# Designing an antibody Fv against a bacterial DUF86 domain-containing protein

Target sequence: MRTDRLYLADITEAAEDIQRFIGTTTENEFVGHDMMKSAVLQKLMVIGEAASRISAELTARHPEIPWRDIAGFRNIAVHAYFSVDWRIVWATATKDVPALAEQILALQH

Starting Fv: VH: EVQLVESGGGLVQPGGSLRLSCAASGFLFKLYGMHWVRQAPGKGLEWVASINFLINKKYYADSVKGRFTISADTSKNTAYLQMNSLRAEDTAVYYCARALEVDDDPYNSLAYWGQGTLVTVSS VL: DIQMTQSPSSLSASVGDRVTITCRASQSISNYLAWYQQKPGKAPKLLIYSASSLQSGVPSRFSGSRSGTDFTLTISSLQPEDFATYYCQQYYSPKPTFGQGTKVEIK

Predicted complex (target, then binder):
Amino acid sequence: MRTDRLYLADITEAAEDIQRFIGTTTENEFVGHDMMKSAVLQKLMVIGEAASRISAELTARHPEIPWRDIAGFRNIAVHAYFSVDWRIVWATATKDVPALAEQILALQH
Amino acid sequence: EVQLVESGGGLVQPGGSLRLSCAASGFLFKLYGMHWVRQAPGKGLEWVASINFLINKKYYADSVKGRFTISADTSKNTAYLQMNSLRAEDTAVYYCARALEVDDDPYNSLAYWGQGTLVTVSS
Amino acid sequence: DIQMTQSPSSLSASVGDRVTITCRASQSISNYLAWYQQKPGKAPKLLIYSASSLQSGVPSRFSGSRSGTDFTLTISSLQPEDFATYYCQQYYSPKPTFGQGTKVEIK
Repeated sequence: MRTDRLYLADITEAAEDIQRFIGTTTENEFVGHDMMKSAVLQKLMVIGEAASRISAELTARHPEIPWRDIAGFRNIAVHAYFSVDWRIVWATATKDVPALAEQILALQH
Repeated sequence: EVQLVESGGGLVQPGGSLRLSCAASGFLFKLYGMHWVRQAPGKGLEWVASINFLINKKYYADSVKGRFTISADTSKNTAYLQMNSLRAEDTAVYYCARALEVDDDPYNSLAYWGQGTLVTVSS
Repeated sequence: DIQMTQSPSSLSASVGDRVTITCRASQSISNYLAWYQQKPGKAPKLLIYSASSLQSGVPSRFSGSRSGTDFTLTISSLQPEDFATYYCQQYYSPKPTFGQGTKVEIK
């Protein structure tokens, strides 16, 4: 069984993977890059799934972290097949995920 | 915490226009569906419009289609309802509401509501 | 559109009574039904989602159930603060619809 510590690590590792996949890519380049879009979506799903499995004890101790919003990242991946707005995916990957990763790293120490 | 605050209601003549705003805070705005629900004086709830940001889809009740436009500015965490060609039957308290979960249809019950803003359409 | 037919339109009951409100959908909506409470001059408050799931902070005297296209909200022991109008809402389709409401008056 995974513990909260392992789920937090899954989140931060997936966040780092997103940064690595995107690199210096611009938003316009991302929107046209099918392989990168798929890779980023997969990592958003990992982040959301890991967040959904964090214990109620930990989430109650850290109400400043938007656990429900983060768990919702997996729903972005579900909708991509049917015409997700890729600029929403871009904003999530480049703004929300890095901010989240910093908060999650603080918990791991 | 989740907060929704409507504004922009008022008195308007038939055929006039009005824009309602719903200022949101306490959540990642662009991840949730936003909804407008109205209630005529002494009447029940009537869904008006919805926007799903994840798939960039907008939905309207038949009674308002072609006259009302739902929109949002995600940089300002604000949803809007542009109401044109207003009629007396559009008189109501207008609520904005947020979905319970980050999801598209059909899984969205309305977990959070604003206080409402009154629109009166009268000569 | 999916029509939601709510009954009764109103009822009067005493504190401690068991109250039952019914909502019927015009077609199958699976479990995608919510119940709302609205007090005079206030916004609606979500009580039940997914037909039977209690929203956070809602007292356990509220419960929801489903039988086919018939949905029931039950208040097991009515309290003075339960004076309100109750609405069902389907969210099976992208065009949600509400029942017409049930006004619960305390005797």

The site is largely helical, with a hydrophobic patch (Phe73, Ile76, Ile88) bordered by Arg68, Asp69, Asn75, His79 and Asp96. Target residues have no prefix, while H: and L: mark the antibody's heavy and light chains, each numbered sequentially. All structures and outcomes here come from computational predictions of the interface, not from measurements.

Each mutant is built on, and compared with, the best design so far, called the parent sequence.

## 1. H:Lys30Tyr + H:Leu100Gln + H:Ala111Glu

In CDR-H1, H:Lys30 lies against Ile88, Ala91 and Thr92 and forms a salt bridge with Asp96. In CDR-H3, H:Leu100 grazes Arg68 and H:Ala111 makes no lasting contact.

Predicted affinity increases, and this mutant becomes the parent sequence. H:Tyr30 rests on Ile88 and hydrogen-bonds to Thr92 and Asp96. Arg68 gains a backbone hydrogen bond from H:Gln100 and a salt bridge from H:Glu111. These bonds probably outweigh losses elsewhere, though no single replacement can be credited.

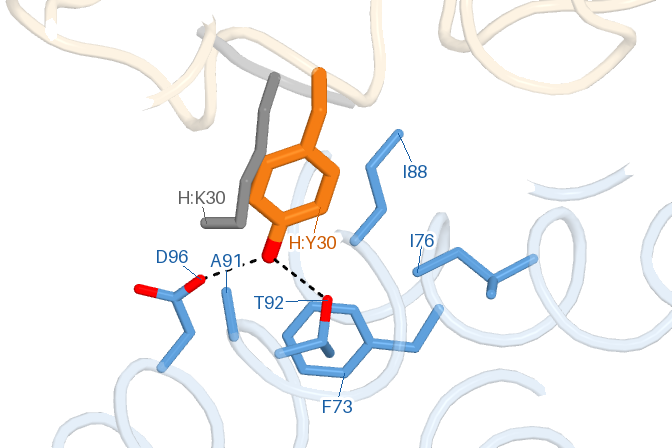
H:Lys30Tyr near Ile88, Thr92 and Asp96, with the old side chain gray, the new one orange and target residues blue. Throughout, dashed lines are the polar contacts of just the one model drawn; only those that persist from model to model count as bonds in the text.

## 2. H:Leu28Asn + H:Tyr30Val + H:Leu54His + H:Asp104Tyr

H:Leu28 in CDR-H1 touches Asp69, Phe73 and Asp96, near the bonds of H:Tyr30. H:Leu54 in CDR-H2 meets Asn75 and His79, while H:Asp104 in CDR-H3 currently has no stable partner.

Predicted affinity decreases sharply. The complex cannot be modelled reliably, so lost hydrophobic contact is only a possible cause.

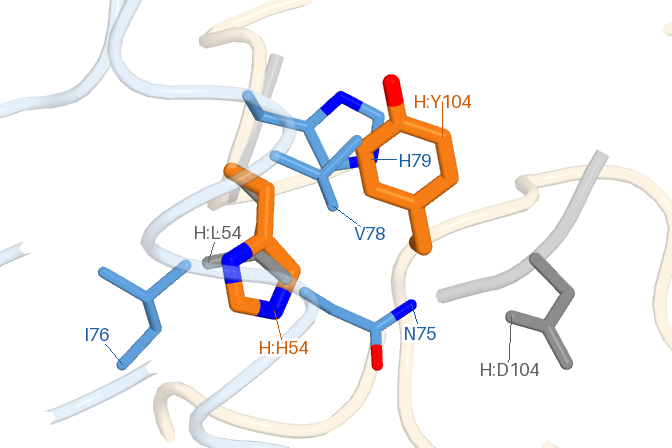
H:Leu54His + H:Asp104Tyr laid onto the parent's pose, near Asn75, Ile76 and His79.

## 3. H:Leu28Pro + H:Tyr30Ser + H:Tyr32Asn + H:Glu101Ile

The H:Leu28 backbone and H:Tyr32 both hydrogen-bond to Asp69, H:Tyr30 bonds to Thr92 and Asp96, and H:Glu101 brushes Arg68.

The result is a large decrease in predicted affinity, with no trustworthy structure. Proline lacks a backbone NH and both tyrosines become much smaller, which may undo the grip of CDR-H1.

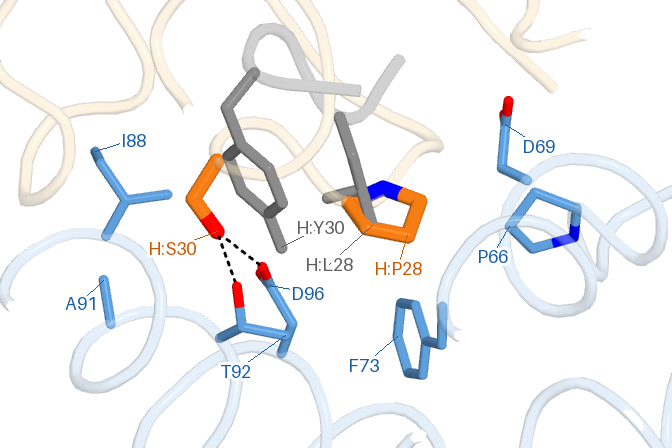
H:Leu28Pro + H:Tyr30Ser with Asp69, Phe73, Thr92 and Asp96.

## 4. H:Val102Pro + H:Tyr107Lys

Within CDR-H3, H:Val102 sits against Gly72 and Asn75, whereas H:Tyr107 has no regular contact.

Here predicted affinity increases, and both replacements are carried forward. H:Pro102 contacts Arg68 and Gly72 and makes a backbone hydrogen bond to Asn75, while H:Lys107 stays unengaged. H:Leu31 regains Phe73 and H:Asp104 regains His79. Proline may stiffen the loop in a suitable shape.

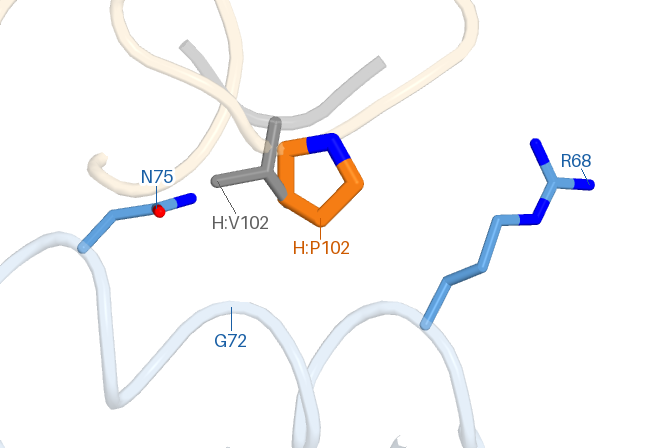
H:Val102Pro beside Arg68, Gly72 and Asn75.

## 5. H:Leu28Gln + H:Tyr30His + H:Tyr32Glu + H:Asp104Asn

H:Leu28 and H:Tyr30 cover Phe73 and Ile88 respectively, H:Tyr32 bonds to Asp69, and H:Asp104 bonds to His79.

Predicted affinity decreases steeply, and the binding geometry is uncertain. A glutamate near Asp69 could be repelled, and glutamine may suit Phe73 poorly.

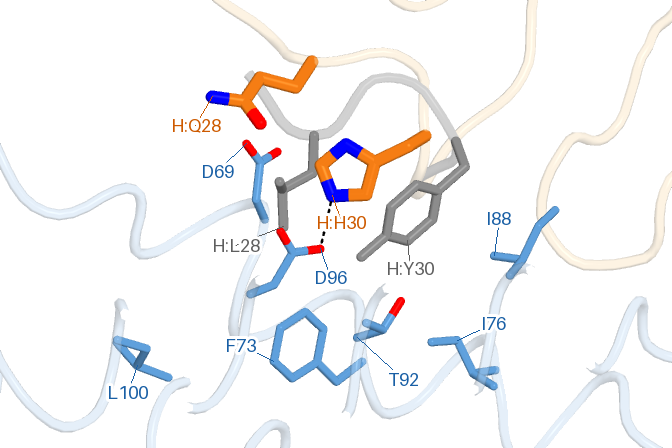
H:Leu28Gln + H:Tyr30His near Asp69, Phe73, Ile88 and Asp96.

## 6. H:Leu28Ile + H:Tyr30Ser

H:Leu28 lies across Asp69, Phe73 and Asp96, and H:Tyr30 reaches Ile88, Thr92 and Asp96.

This pair decreases predicted affinity. Isoleucine keeps the leucine's partners, but serine retains only Ile88. Its hydroxyl probably cannot reach far enough to make the tyrosine's hydrogen bonds.

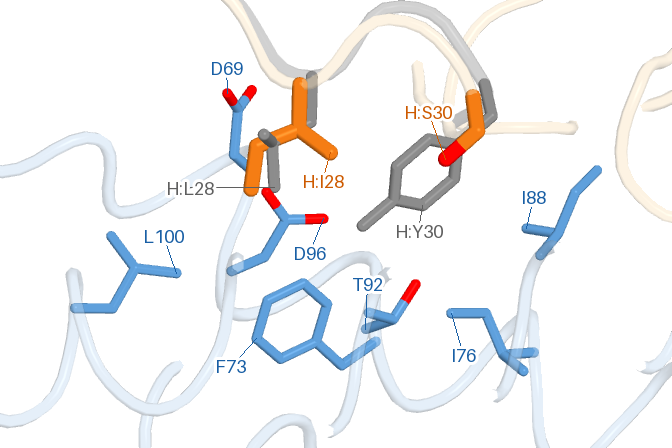
H:Leu28Ile + H:Tyr30Ser with Phe73, Ile88, Thr92 and Asp96.

## 7. H:Leu28Val + H:Asp103Phe

H:Leu28 spans Asp69, Phe73 and Asp96, while H:Asp103 in CDR-H3 only skims Asn75.

Predicted affinity decreases. H:Phe103 settles against Asn75 and His79, but H:Val28 keeps only Asp69. Shortening this side chain likely costs more than the new ring returns.

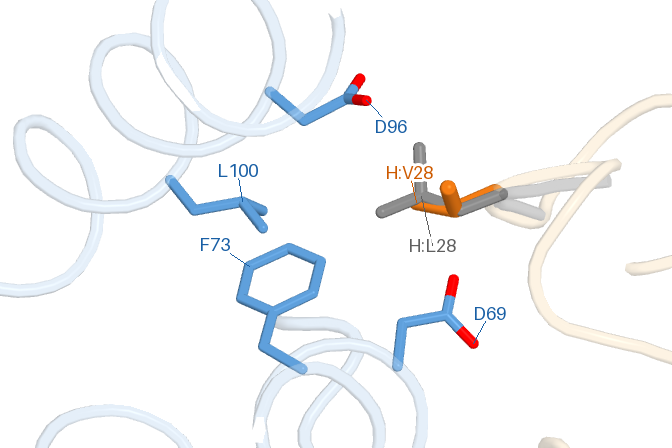
H:Leu28Val beside Asp69, Phe73 and Asp96.

## 8. H:Arg98Gln + H:Pro102Met

H:Arg98, at the base of CDR-H3, places a positive charge near Arg68. H:Pro102 touches Arg68 and Gly72 and bonds to Asn75.

A decrease in predicted affinity follows. Glutamine removes the like-charge pairing, but H:Met102, though still against the helix, lacks the backbone bond to Asn75. Losing that bond and proline's rigidity may outweigh any electrostatic relief.

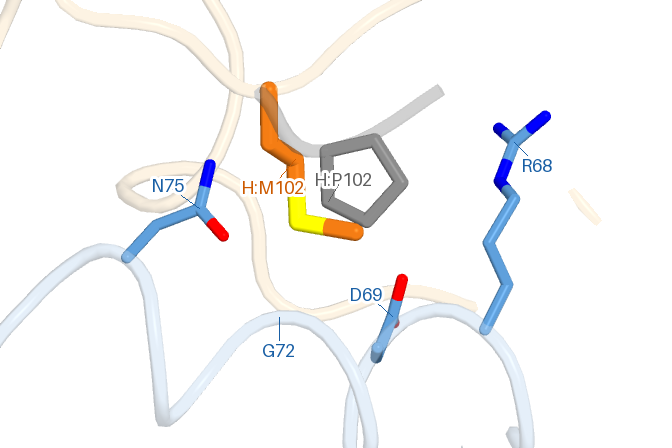
H:Pro102Met with Arg68, Gly72 and Asn75.

## 9. H:Phe27Tyr + H:Tyr30Val + H:Ile55Phe

H:Phe27 grazes Asp69, H:Tyr30 bonds to Thr92 and Asp96, and H:Ile55 in CDR-H2 leans on His79.

Predicted affinity decreases for this mutant. H:Tyr27 and H:Phe55 keep the earlier contacts, whereas H:Val30 loses the hydrogen bonds and scarcely reaches Ile88. That is the likeliest cause, along with H:Leu31 slipping off Phe73.

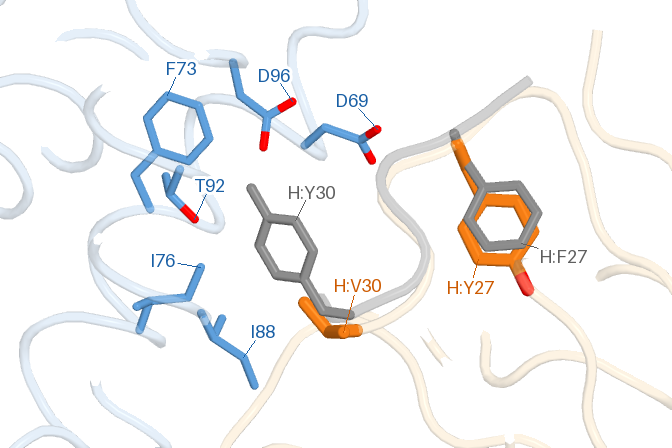
H:Phe27Tyr + H:Tyr30Val near Asp69, Ile88, Thr92 and Asp96.

## 10. H:Leu31Phe + H:Arg98Asp

H:Leu31 in CDR-H1 nestles among Asp69, Gly72, Phe73 and Ile76, and H:Arg98 lies near Arg68.

Predicted affinity decreases greatly, leaving no dependable model of the complex. Aspartate should complement Arg68, so a ring too bulky for the space beside Gly72 is a plausible cause, although H:Asp98 could also disturb its own loop.

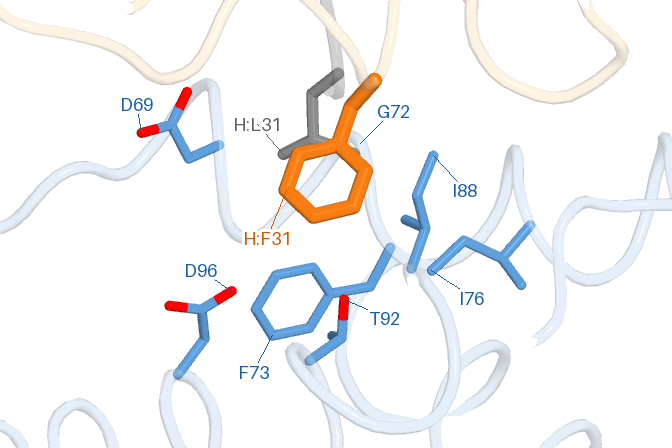
H:Leu31Phe among Asp69, Gly72, Phe73 and Ile76.

## 11. H:Tyr30Pro + H:Asp104Lys

Both original residues make hydrogen bonds, H:Tyr30 to Thr92 and Asp96, and H:Asp104 to His79.

Together the replacements decrease predicted affinity. H:Pro30 keeps only Ile88, and H:Lys104 disengages. H:Asp103 takes over His79, but H:Pro102 loses its contacts, suggesting that both loops are compromised.

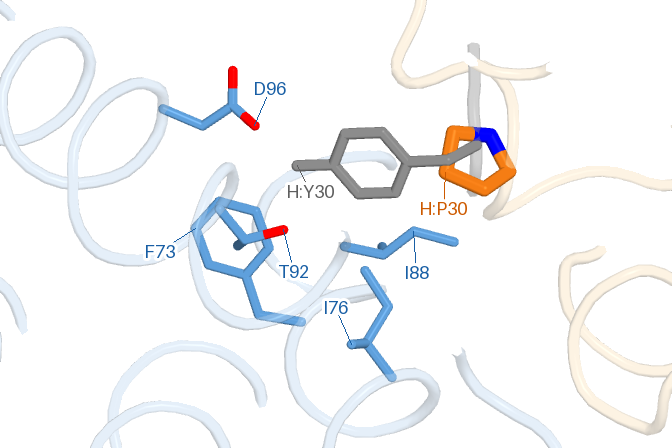
H:Tyr30Pro with Ile88, Thr92 and Asp96.

## 12. H:Phe27Tyr + H:Leu28Phe + H:Leu31Phe + H:Gln100Met

H:Phe27 brushes Asp69, both leucines contact Phe73, and H:Gln100 makes a backbone bond to Arg68.

There is a large decrease in predicted affinity, and the antibody cannot be placed with confidence. The added rings may overcrowd the surface around Phe73.

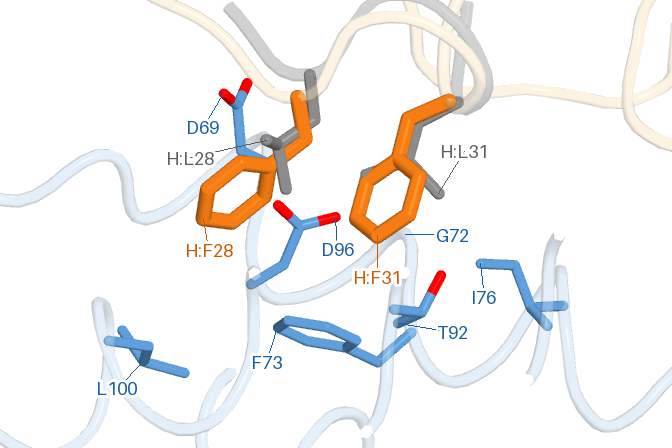
H:Leu28Phe + H:Leu31Phe near Asp69, Gly72, Phe73 and Ile76.

## 13. H:Phe53Pro + H:Pro106Phe

Neither H:Phe53 in CDR-H2 nor H:Pro106 in CDR-H3 consistently touches the target.

Predicted affinity increases, making this the parent sequence. H:Pro53 just reaches Ile88 and H:Phe106 finds no partner, so the contacts do not explain the gain.

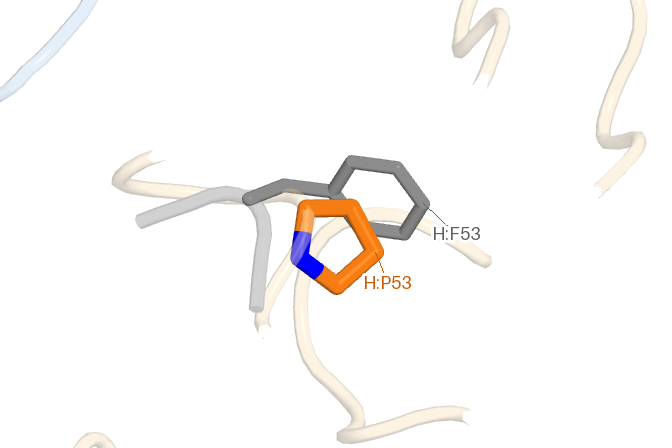
H:Phe53Pro, with no target residue close enough to draw.

## 14. H:Leu31Asp + H:Asp103Phe

H:Leu31 fills the space by Asp69, Gly72, Phe73 and Ile76, while H:Asp103 skims Asn75.

Predicted affinity decreases severely, with no reliable pose. H:Phe103 was compatible with a defined interface in mutant 7, which points toward H:Asp31. It would bury a negative charge on a hydrophobic patch beside Asp69.

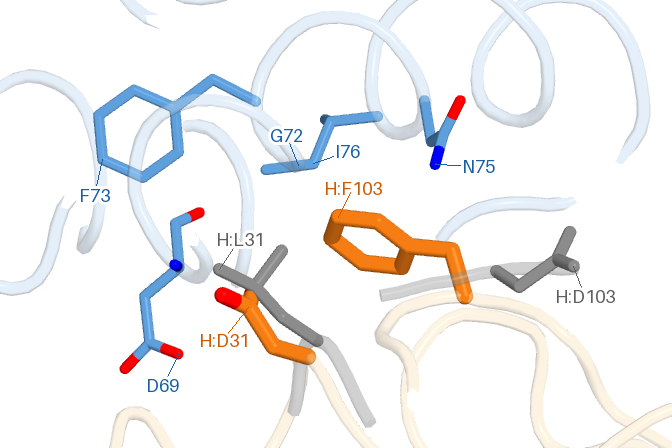
H:Leu31Asp + H:Asp103Phe with Asp69, Phe73, Asn75 and Ile76.

## 15. H:Arg98Lys + H:Asp103Thr + H:Asp104Thr + L:Pro96Val

H:Arg98 sits near Arg68, H:Asp103 grazes Asn75, and H:Asp104 bonds to His79. L:Pro96 in CDR-L3 has no lasting contact.

This combination increases predicted affinity and joins the parent sequence. H:Thr104 preserves the His79 bond, H:Lys98 remains a like charge near Arg68, and the other two gain no partners. The contacts leave the improvement unexplained.

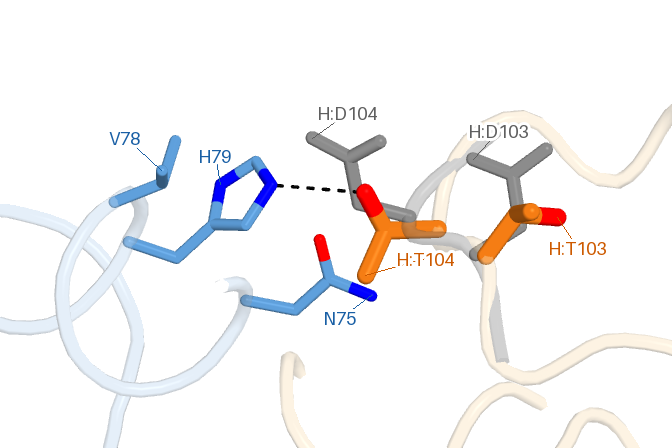
H:Asp103Thr + H:Asp104Thr beside Asn75, Val78 and His79.

## 16. H:Ile55Ser + H:Thr104Asn + H:Glu111Asp

H:Ile55 touches His79 and Ser83, H:Thr104 bonds to His79, and H:Glu111 pairs with Arg68.

Predicted affinity decreases. H:Asn104 still bonds to His79, but H:Ser55 loses Ser83. The shorter H:Asp111 forms no salt bridge and the H:Gln100 bond also disappears, so a looser hold on Arg68 probably contributes.

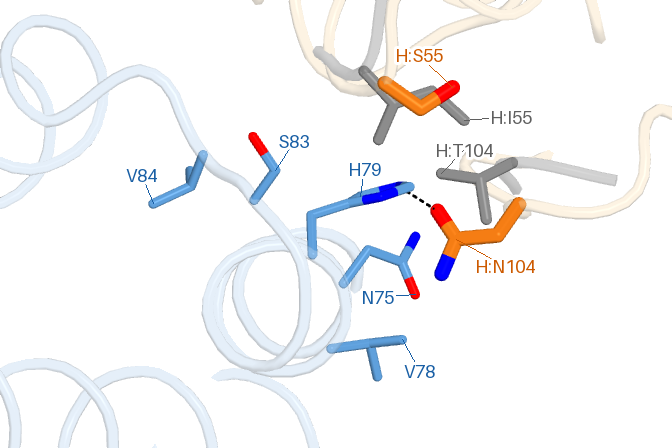
H:Ile55Ser + H:Thr104Asn near Asn75, His79 and Ser83.

## 17. H:Tyr30Phe + H:Leu31Ile

H:Tyr30 bonds to Thr92 and Asp96, and H:Leu31 contacts Asp69, Gly72, Phe73 and Ile76.

Although both replacements are conservative, predicted affinity decreases sharply. H:Phe30 touches Ile76 and Ile88 but has no hydroxyl for hydrogen bonding. H:Ile31 loses Phe73 and Ile76, and H:Leu28 loses Asp96. Both the hydroxyl and leucine's shape may matter, though their effects cannot be separated.

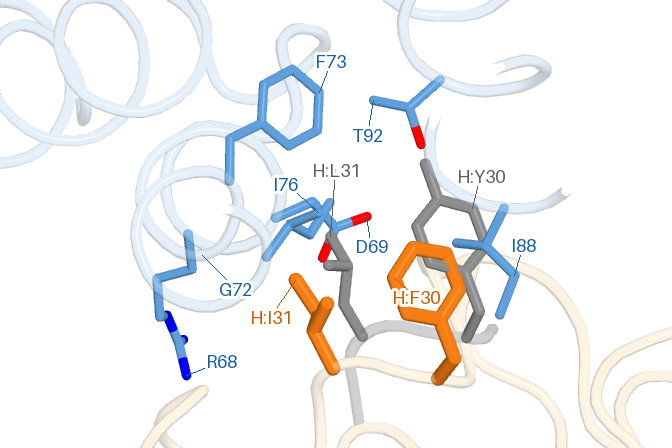
H:Tyr30Phe + H:Leu31Ile with Phe73, Ile76, Ile88 and Thr92.

## The resulting design

Mutant 15 is the best overall and also carries the replacements of mutants 1, 4 and 13. Its interface is confidently modelled, and its predicted affinity is far above that of the starting Fv.

Final Fv: VH: EVQLVESGGGLVQPGGSLRLSCAASGFLFYLYGMHWVRQAPGKGLEWVASINPLINKKYYADSVKGRFTISADTSKNTAYLQMNSLRAEDTAVYYCAKAQEPTTDFKNSLEYWGQGTLVTVSS VL: DIQMTQSPSSLSASVGDRVTITCRASQSISNYLAWYQQKPGKAPKLLIYSASSLQSGVPSRFSGSRSGTDFTLTISSLQPEDFATYYCQQYYSPKVTFGQGTKVEIK

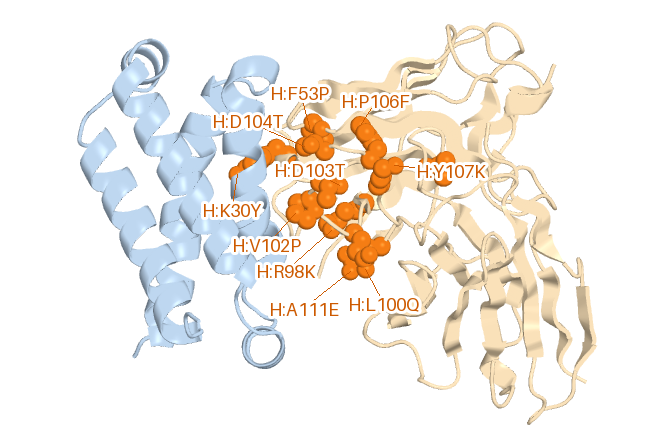
The final complex, with the target pale blue, the antibody pale orange and side chains that differ from the start as orange spheres.

## What this target wants from a binder

The predictions favor a CDR-H1 with leucines at H:28 and H:31 against Phe73, a tyrosine at H:30 reaching Thr92 and Asp96, and H:Tyr32 bonded to Asp69. In CDR-H3 they favor proline at H:102 beside Gly72, a small hydrogen-bonding residue at H:104 for His79, and glutamates at H:101 and H:111 that form salt bridges with Arg68, supported by the backbone bond of H:Gln100. Aliphatic H:Leu54 and H:Ile55 cover the surface from Asn75 to Val84.

Every mutant combines replacements, so these preferences are inferences. The predictions argue against removing the hydroxyl or reach of H:Tyr30, shortening H:Glu111, and putting smaller, polar or aromatic side chains in place of the CDR-H1 leucines.